# Binder design against an IS116/IS110/IS902 transposase C-terminal domain

The chemical problem here was a mixed surface. The target, the C-terminal domain of a bacterial IS116/IS110/IS902 family transposase, offers a greasy stretch of helix with charged residues set along it, and beside it a polar loop rich in backbone groups. A binder has to bury oily side chains against the first without leaving charges stranded, and satisfy hydrogen bonds at the second. The structures and the outcomes below were all computed; nothing here has been measured in a laboratory, so every effect is a model's prediction.

Target sequence: MPNQMLVEVLITQFKVLLKGIEKLDKAIKSAYKAQQDKKIFDSLPGAGPQLAPRLLVAFGSNRARYNDAAELQKYAGIAPVIERSGQKMWTHWRYSCPTFLRQTFVEWAGFSIRYSFWAKAYYEQQKAKGKPHSSIIRSLAFKWIRIVFRCWKTNTPYDESTYLAALKRRGSPLLKFAINS

Starting minibinder, 64 residues: DKDKAIEYFEEAAEAVRNSDISPDEQVRIMARLALLAAILFRDDDDIQVYIYRDDDKPNIIITR

Structure prediction before any mutation:
């Protein structure tokens, strides 16, 4: 209710003032802050104020929609990002649809390399194997879907240190890339 | 009321499309409108928010 009134006021004023991007960003931030799931998406490295709201809408609120992360990975149909910027992707967005999910996770996977030690380590490991950039990003997006799905299903924020502990426990080769990176 | 909110979003989209704003800037505005609608209608699985290309300009559809 308060969110709908905020939207009504902003949209009415928007017809008068086409300098609305800043007001829309503030409205998006306010609407996002009101969402019960926001702690999950705030915790994701590299998502930031641009991608966290997109990730939140990509999952929706219905926890029964997917039985497991594999269903979500298959539904998203993550392919390498071989198209240019989001202009082509905005053509046929339906929020909570396969295309929107795929674009959101691929974009976030690209940013996550700078903000997550294991994502950077994974990227460097795959690059050392000769994998092309777009293939690595697609694979990273699939891994992120599994991680975020678990956070979403359990209503638990992402914790990067937990992943590091698991790597140490398994003696993973990824530790060499994570430490040097 | 969700139906009234949908009307406001559609009116805003129409205003953007009829403006002198370039198509690239229209995309920036429309993407924000669509995202805001998707957040506000998140709890209603029957409501779908689309952005599509129409005459080289963006437009939105919010529908059940």
């Amino acid at each position: 209710m308060p969110n709908q009134m905020l939207v009504e006021v902003l949209i009415t004023q928007f017809k008068v003032l086409l300098k609305g991007i800043e007001k829309l960003d503030k409205a998006i931030k306010s609407a996002y802050k009101a969402q019960q799931d926001k702690k999950i998406f705030d915790s994701l490295p590299g998502a930031g104020p641009q991608l966290a709201p997109r990730l939140l809408v990509a999952f929706g609120s219905n926890r029964a929609r997917y039985n497991d992360a594999a269903e979500l990975q298959k539904y998203a149909g993550i392919a390498p990002v071989i198209e240019r910027s989001g202009q082509k992707m905005w053509t046929h967005w339906r929020y909570s649809c396969p295309t929107f999910l795929r674009q959101t996770f691929v974009e976030w996977a690209g940013f996550s390399i700078r903000y997550s030690f294991w994502a950077k380590a994974y990227y460097e490991q795959q690059k050392a194997k000769g994998k092309p950039h777009s293939s690595i990003i697609r694979s990273l997006a699939f891994k992120w879907i599994r991680i975020v799905f678990r956070c979403w299903k359990t209503n638990t924020p992402y914790d990067e240190s937990t992943y590091l502990a698991a790597l140490k426990r398994r003696g993973s080769p990824l530790l060499k890339f994570a430490i040097n990176s | 009321d969700k139906d009234k909110a949908i009307e406001y979003f559609e009116e805003a989209a129409e205003a953007v499309r009829n403006s002198d704003i370039s198509p690239d800037e229209q995309v920036r505005i429309m993407a924000r409108l669509a995202l805001l609608a998707a957040i506000l209608f998140r709890d209603d699985d029957d409501i779908q928010v689309y952005i599509y290309r129409d005459d080289d300009k963006p437009n939105i559809i919010i529908t059940r």

On the target, Val16, Leu17, Ile21, Leu24, Ala27, Ile28 and Ala31 form the greasy stretch, with Asp25 among them. Pro53, Arg54, Leu56 and Val57 lie on a neighboring helix, and Gly60, Ser61 and Asn62 make up the loop. The starting binder laid its second helix over the greasy stretch, with binder Leu35, Leu36 and Ile39 facing the target and binder Arg32 in a salt bridge with target Asp25. The binder loop after that helix, including Arg42, Asp43 and Asp45, reached the polar loop.

## 1. Round 1: L36S and D43L

L36S replaced a helix 2 leucine that packed on target Val7, Ala27 and Ile28. D43L replaced a loop aspartate that hydrogen-bonded to target Ser61.

The pair was predicted to strongly destabilize the complex, and neither mutation was kept. The model could not place the mutant reliably, so there were no new contacts to read. A likely reason is polarity at both sites: serine is small and polar where leucine had filled a greasy contact, and leucine cannot make the side-chain hydrogen bond that aspartate made. The round does not separate the two.

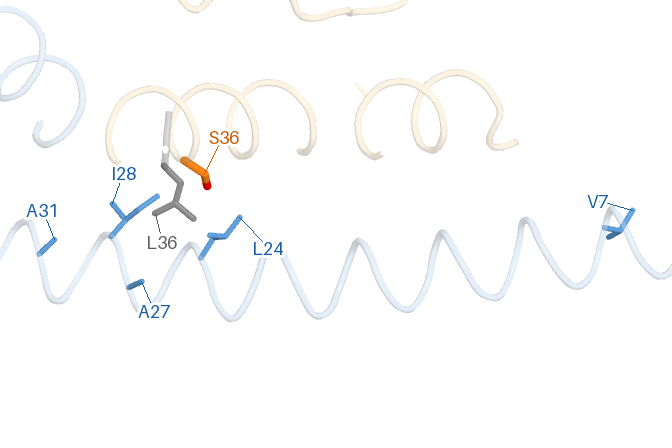
L36S in close-up, with the old side chain in gray, the new one in orange, and target Val7, Leu24, Ala27, Ile28 and Ala31 in blue. Only one of the repeated predictions is pictured each time, with dashes for its possible hydrogen bonds; a bond that most other predictions lack is treated as absent in the text.

## 2. Round 2: I21F and D43N

Binder Ile21, in the loop before helix 2, packed on target Leu18. Asp43 still held its hydrogen bond to target Ser61. I21F enlarged the first side chain and made it aromatic; D43N removed the second one's charge.

Together they were predicted to stabilize the complex, and both were carried forward. The binder shifted in its pose. Phe21 now packed on target Val16 and Leu17, and Asn43 kept the hydrogen bond to Ser61. Binder Glu25 and Ile29 gained contact with target Leu17, while helix 1 gave up several contacts through Tyr8, Phe9 and Ala12. The larger phenylalanine probably suits this greasy patch, though the gain belongs to the pair.

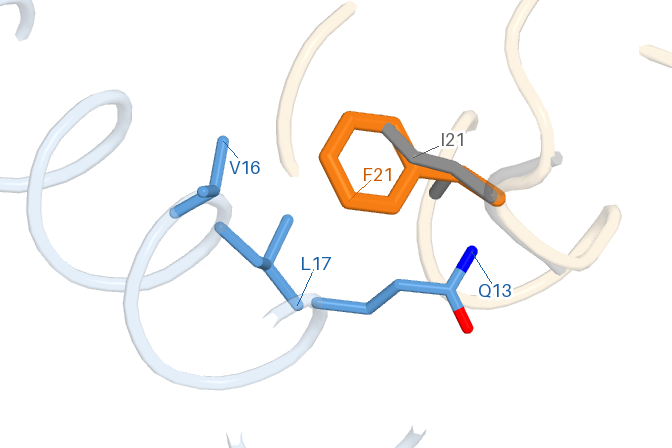
I21F in close-up, with the old binder laid onto the new pose and target Gln13, Val16 and Leu17 shown.

## 3. Round 3: E25M, L35Y and I51M

In the best design so far, binder Glu25 packed on target Leu17 from the start of helix 2. Leu35, midway along that helix, packed on target Ile28, Pro53, Arg54 and Val57. Ile51, in the first strand, had no steady target contact. The round tried methionine at 25 and 51 and tyrosine at 35.

This triple mutant was predicted to destabilize the complex severely, and the best design so far stood. Again no reliable placement emerged, so the contacts cannot show what failed. Leu35 had the most to lose, and a bulkier side chain with a polar hydroxyl may not fit among its neighbors, but that remains an inference from a combined change.

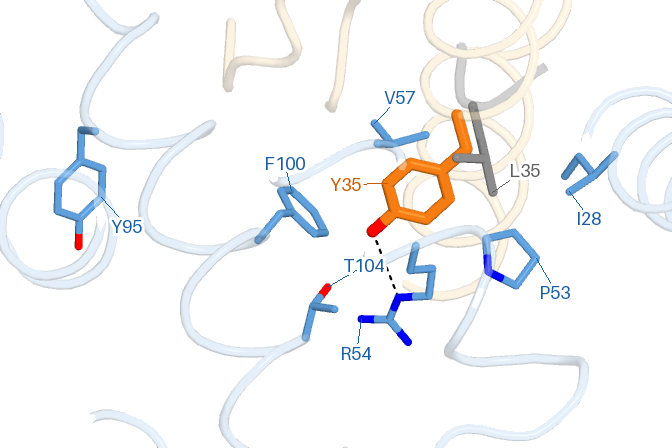
L35Y in close-up, with target Ile28, Pro53, Arg54, Val57, Tyr95, Phe100 and Thr104 shown.

## 4. Round 4: A31E and R42E

Binder Ala31, on helix 2, had no steady contact. Binder Arg42, in the loop after the helix, was busy: it packed on target Leu56, Gly60 and Ser61, formed a salt bridge with target Asp37, and bonded through its side chain to the backbone of Leu56 and Gly60. Its own backbone bonded to Ser61, and target Arg63, of like charge, lay close. Both positions were changed to glutamate.

The prediction was that these changes destabilize the complex, so neither was retained. Glu31 still touched nothing steadily. Glu42 kept to Gly60 and Ser61 but lost Leu56 and Asp37, the pose shifted, and binder Ile39 lost target Val57. A negative side chain near the negative Asp37 is a plausible part of the cause.

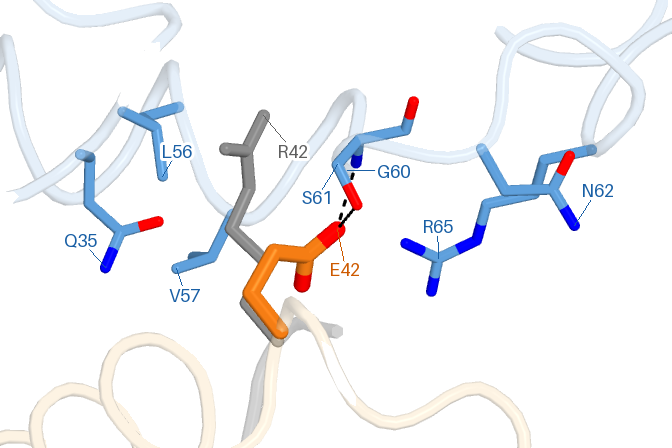
R42E in close-up, with target Gln35, Leu56, Val57, Gly60, Ser61, Asn62 and Arg65 shown.

## 5. Round 5: E25Q and A38S

Binder Glu25 packed on target Leu17, and Ala38, near the end of helix 2, packed on target Val57. E25Q removed a charge while nearly keeping the size; A38S added a small hydroxyl.

The stability of the complex was predicted to stay about the same, and the mutations were not carried forward. Gln25 still packed on Leu17 and Ser38 on Val57. Since both contacts survived, the charge at 25 and the hydroxyl at 38 probably matter little here, unless two small effects cancelled.

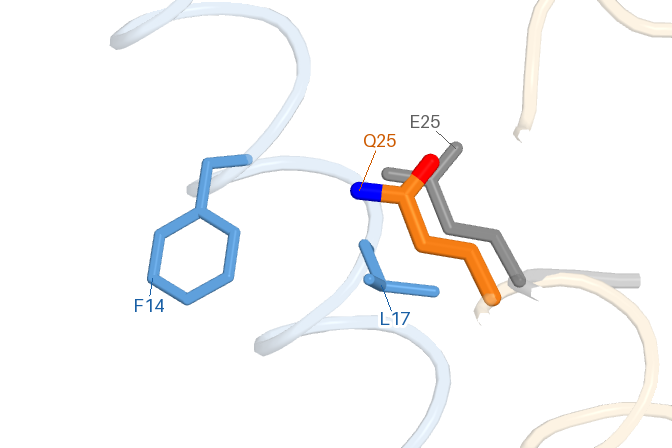
E25Q in close-up, with target Phe14 and Leu17 shown.

## 6. Round 6: E25D and R42I

Position 25 was revisited with the shorter acid, aspartate, in place of the glutamate that packed on target Leu17. Position 42 went from arginine, with its salt bridge to target Asp37 and its bonds to the backbone of Leu56 and Gly60, to uncharged isoleucine.

This pair was predicted to stabilize the complex, and both mutations joined the best design so far. Asp25 kept its contact with Leu17. Ile42 packed on target Leu56 and Gly60, and its backbone still bonded to Ser61, although the salt bridge and side-chain hydrogen bonds were gone. A greasy side chain against Leu56 may repay that loss while also removing the like charge near target Arg63. E25D came along, so R42I cannot take sole credit.

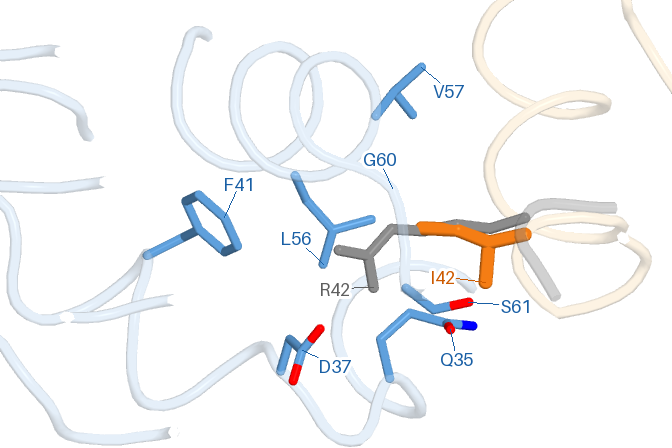
R42I in close-up, with target Gln35, Asp37, Phe41, Leu56, Val57, Gly60 and Ser61 shown.

## 7. Round 7: L36S and V49F

L36S returned, now in the shifted pose, where binder Leu36 packed on target Ala27 and Ile28. Its partner this time was V49F, in the first strand, where valine had no steady target contact.

A large destabilization of the complex was predicted, and the best design so far was unchanged. Ser36 made only slight contact with target Leu24 and Ile28, Phe49 found no steady partner, and the pose moved. The small, polar serine probably left the greasy contact unfilled. That reading also fits Round 1, although L36S was never tested alone.

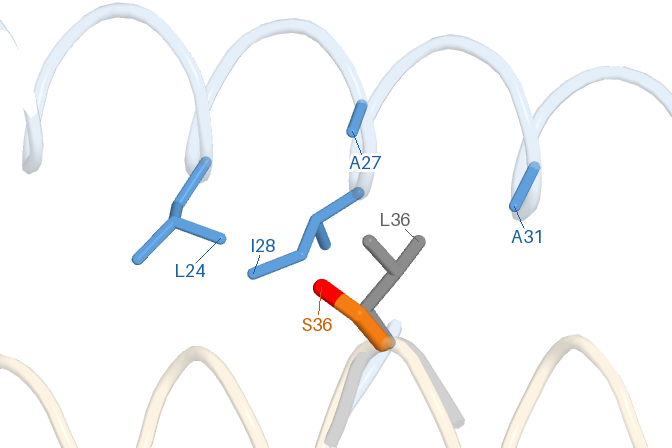
L36S in close-up, with target Leu24, Ala27, Ile28 and Ala31 shown.

## 8. Round 8: R28Y and L36I

Binder Arg28, on helix 2, packed on target Ile21, and Leu36 packed on target Ala27 and Ile28. R28Y exchanged a long charged side chain for an aromatic one; L36I kept size and greasiness but moved the branch closer to the backbone.

The two were predicted to destabilize the complex by a wide margin, and both were dropped. Tyr28 only grazed Ile21, whereas Ile36 kept both of leucine's partners. The weakened contact at 28 points toward R28Y, but it looks too small to explain so large a drop, and the round cannot divide the blame.

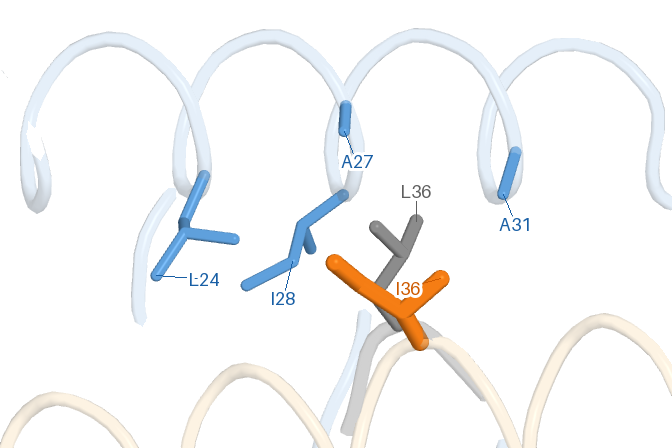
L36I in close-up, with target Leu24, Ala27, Ile28 and Ala31 shown.

## 9. Round 9: A31M and L36F

Binder Ala31 still lacked a steady contact, so A31M put a long, greasy side chain where there had been a small one. L36F put an aromatic ring in place of the leucine on target Ala27 and Ile28.

The complex was predicted to be destabilized, plainly but less than in the previous round, and neither change was kept. Met31 gained target Phe100. Phe36 packed on Ala27 and Ala31 but no longer on Ile28. The larger ring may fit poorly at 36, with the new contact at 31 failing to compensate.

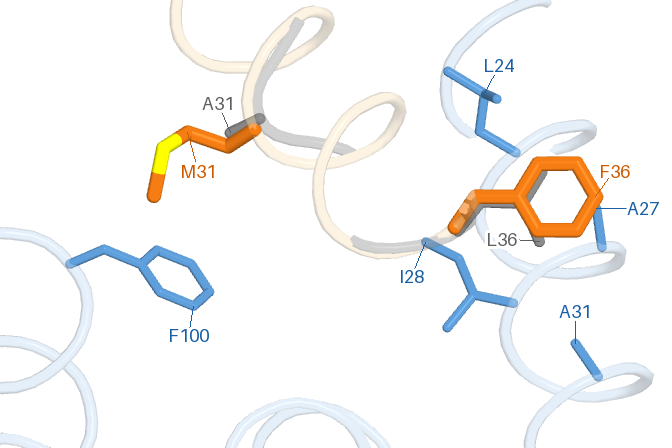
L36F and A31M in close-up, with target Leu24, Ala27, Ile28, Ala31 and Phe100 shown.

## 10. Round 10: I42F and Y50F

Binder Ile42 packed on target Leu56 and Gly60, with its backbone bonded to Ser61. Tyr50, in the first strand, made slight contact with target Ser96. I42F enlarged the loop residue, and Y50F removed a hydroxyl.

This combination was predicted to destabilize the complex, so isoleucine and tyrosine stayed. Phe42 actually touched more, adding target Gln35 and Ser61, and Phe50 packed on target Cys97. But binder Asn43 lost its hydrogen bond to Ser61, and Asp45 lost its hydrogen bond and packing with target Asn62. The bulk of Phe42 may have disturbed these polar neighbors.

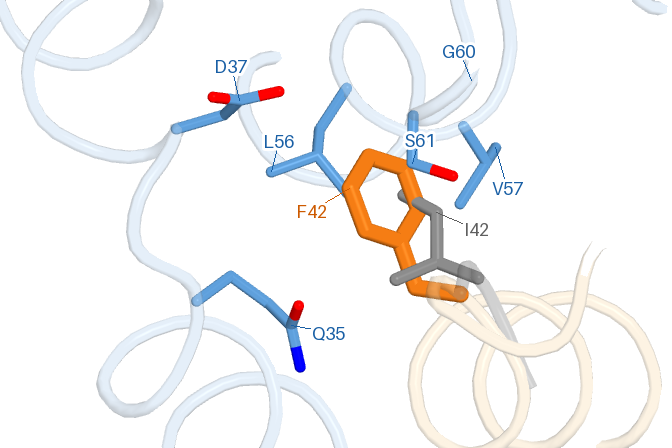
I42F in close-up, with target Gln35, Asp37, Leu56, Val57, Gly60 and Ser61 shown.

## 11. Round 11: E14K, I39L and I61R

Binder Ile39, near the end of helix 2, packed on target Ala31, Tyr32 and Gln35. I39L kept its size and greasiness but changed its shape. Glu14, on helix 1, and Ile61, in the second strand, had no steady target contact; they became lysine and arginine.

The triple mutant was predicted to stabilize the complex, and all three mutations were carried forward. Leu39 kept its partners and added target Ile28 and Val57, and its backbone bonded to Gln35. Binder Ile42 also gained Val57. Lys14 and Arg61 still touched nothing steadily. Leucine's shape probably suits this spot better, but contributions from the other two cannot be excluded.

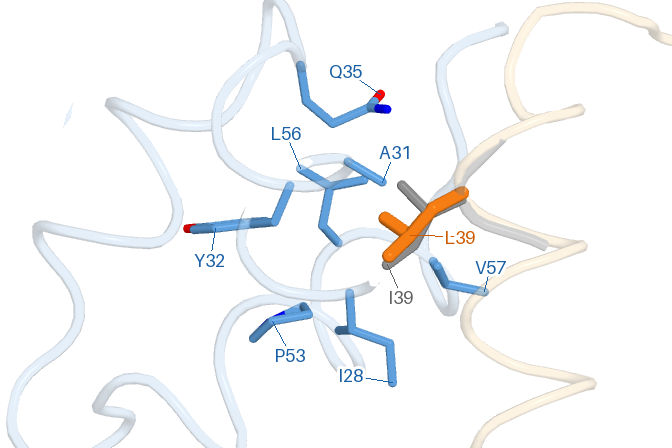
I39L in close-up, with target Ile28, Ala31, Tyr32, Gln35, Pro53, Leu56 and Val57 shown.

## 12. Round 12: D25Q and D56G

Binder Asp25 packed on target Leu17; Asp56, in a loop, had no steady target contact. D25Q removed a charge and lengthened the side chain, while D56G removed a side chain altogether.

Little change in the stability of the complex was predicted, and the best design so far remained in place. Gln25 kept Leu17, and Gly56 stayed clear of the target. As in Round 5, the charge at 25 seems to matter little as long as the contact survives.

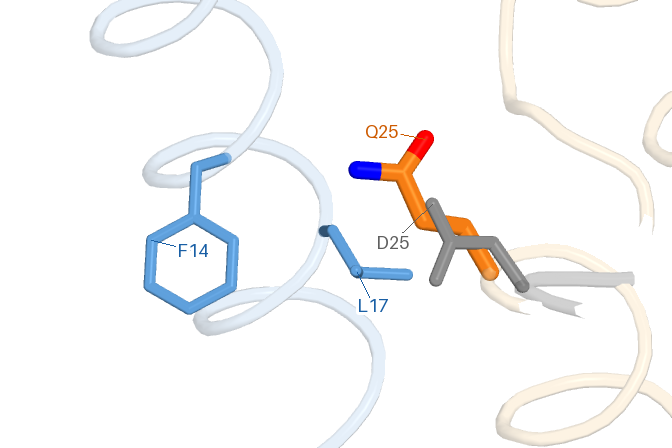
D25Q in close-up, with target Phe14 and Leu17 shown.

## 13. Round 13: A31H and L35F

Binder Ala31 now made slight contact with target Phe100, and Leu35 packed on target Ile28, Pro53, Arg54 and Val57. A31H introduced a larger, polar ring; L35F introduced a greasy one.

These mutations were predicted to strongly destabilize the complex, and both were rejected. His31 lost the slight touch on Phe100. Phe35 kept every partner leucine had, while binder Ala38 lost Val57. Those modest losses do not explain the size of the drop; crowding by the two larger side chains is possible but not shown.

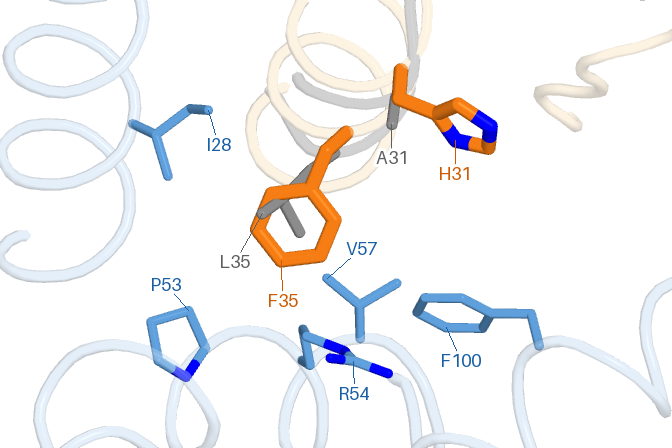
L35F and A31H in close-up, with target Ile28, Pro53, Arg54, Val57 and Phe100 shown.

## 14. Round 14: I29V and L39Y

Binder Ile29 packed on target Leu17. Leu39 packed on target Ile28, Ala31, Tyr32, Gln35 and Val57, with its backbone bonded to Gln35. I29V trimmed the first; L39Y made the second larger, aromatic and partly polar.

The outcome was a predicted destabilization of the complex, and neither was adopted. Val29 made only slight contact with Leu17, Ile21 and Leu24. Tyr39 reached target Pro53 and Leu56 and bonded to the backbone of Pro53, but lost Ile28 and the backbone bond to Gln35. Binder Leu35 lost Pro53, and Ile42 lost Leu56 and Val57. Tyrosine's bulk may have displaced these greasy neighbors, with the shorter valine adding its own loss.

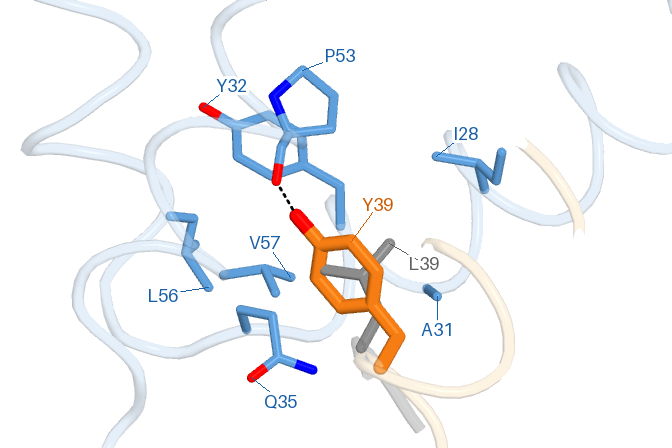
L39Y in close-up, with target Ile28, Ala31, Tyr32, Gln35, Pro53, Leu56 and Val57 shown.

## 15. Round 15: I29H and L35V

Position 29 was tried again, with polar histidine for the isoleucine on target Leu17. L35V shortened the leucine that packed on target Ile28, Pro53, Arg54 and Val57.

The pair was predicted to destabilize the complex, and it was set aside. The pose shifted. His29 packed on target Ile21 and Leu24 instead of Leu17, and Val35 kept Ile28 and met Phe100 but lost the other three. Binder Phe21 and Asp25 both came away from Leu17. Valine is probably too short to fill leucine's place, though the shift may owe as much to I29H.

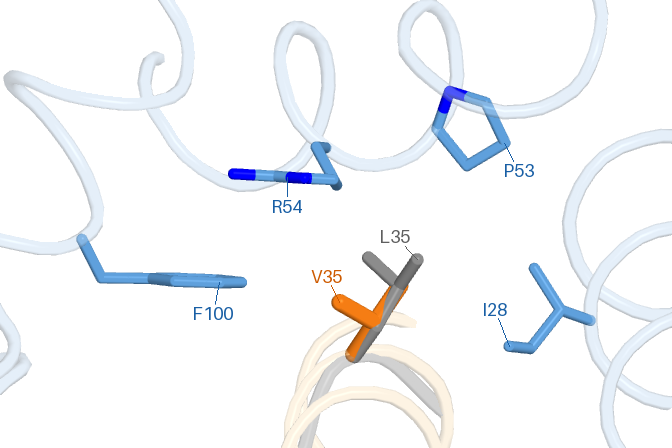
L35V in close-up, with the old binder laid onto the new pose and target Ile28, Pro53, Arg54 and Phe100 shown.

## The overall best design

The best design overall was the one reached in Round 11, carrying E14K, I21F, E25D, I39L, R42I, D43N and I61R. It is predicted to be far more stable in complex than the starting design, with a confidently modelled interface.

Final sequence: DKDKAIEYFEEAAKAVRNSDFSPDDQVRIMARLALLAALLFINDDDIQVYIYRDDDKPNIRITR

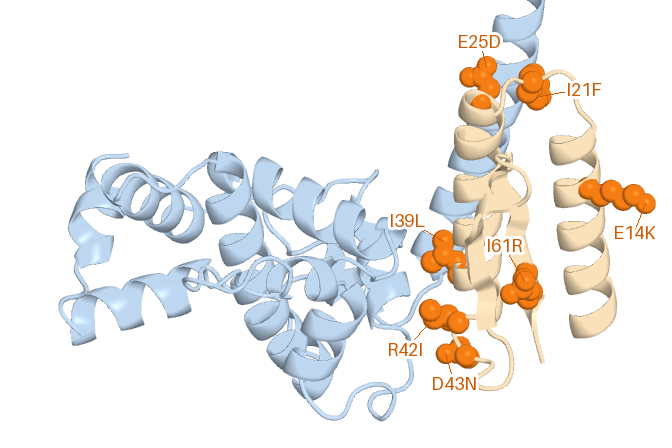
The whole final complex, with the target in pale blue, the binder in pale orange, and the side chains that differ from the start as orange spheres.

## What this target wants from a binder

The predictions favor a greasy helix 2 that fits closely. Binder Leu35 and Leu36 are its center: every replacement tried at either came in a round that lost ground, whether smaller, larger, polar or merely branched differently. Leucine is the safe choice at both, even though no round isolated them. At 39, leucine is favored over isoleucine and tyrosine, and at 29, isoleucine over valine and histidine, with the same caution about combined mutations.

At the edges, phenylalanine at 21 is favored against target Val16 and Leu17. Position 25 accepts aspartate, glutamate or glutamine beside Leu17. Arg32, never varied, holds the salt bridge with target Asp25 and is worth keeping; Arg28 also looks better left alone.

At the polar loop, a mid-sized greasy side chain at 42 is favored over arginine, glutamate or phenylalanine. Beside it, Asn43 and Asp45 supply hydrogen bonds to target Ser61 and Asn62. What to avoid is serine at 36, a negative charge at 42, and added bulk that gains contacts at one position while costing its neighbors theirs.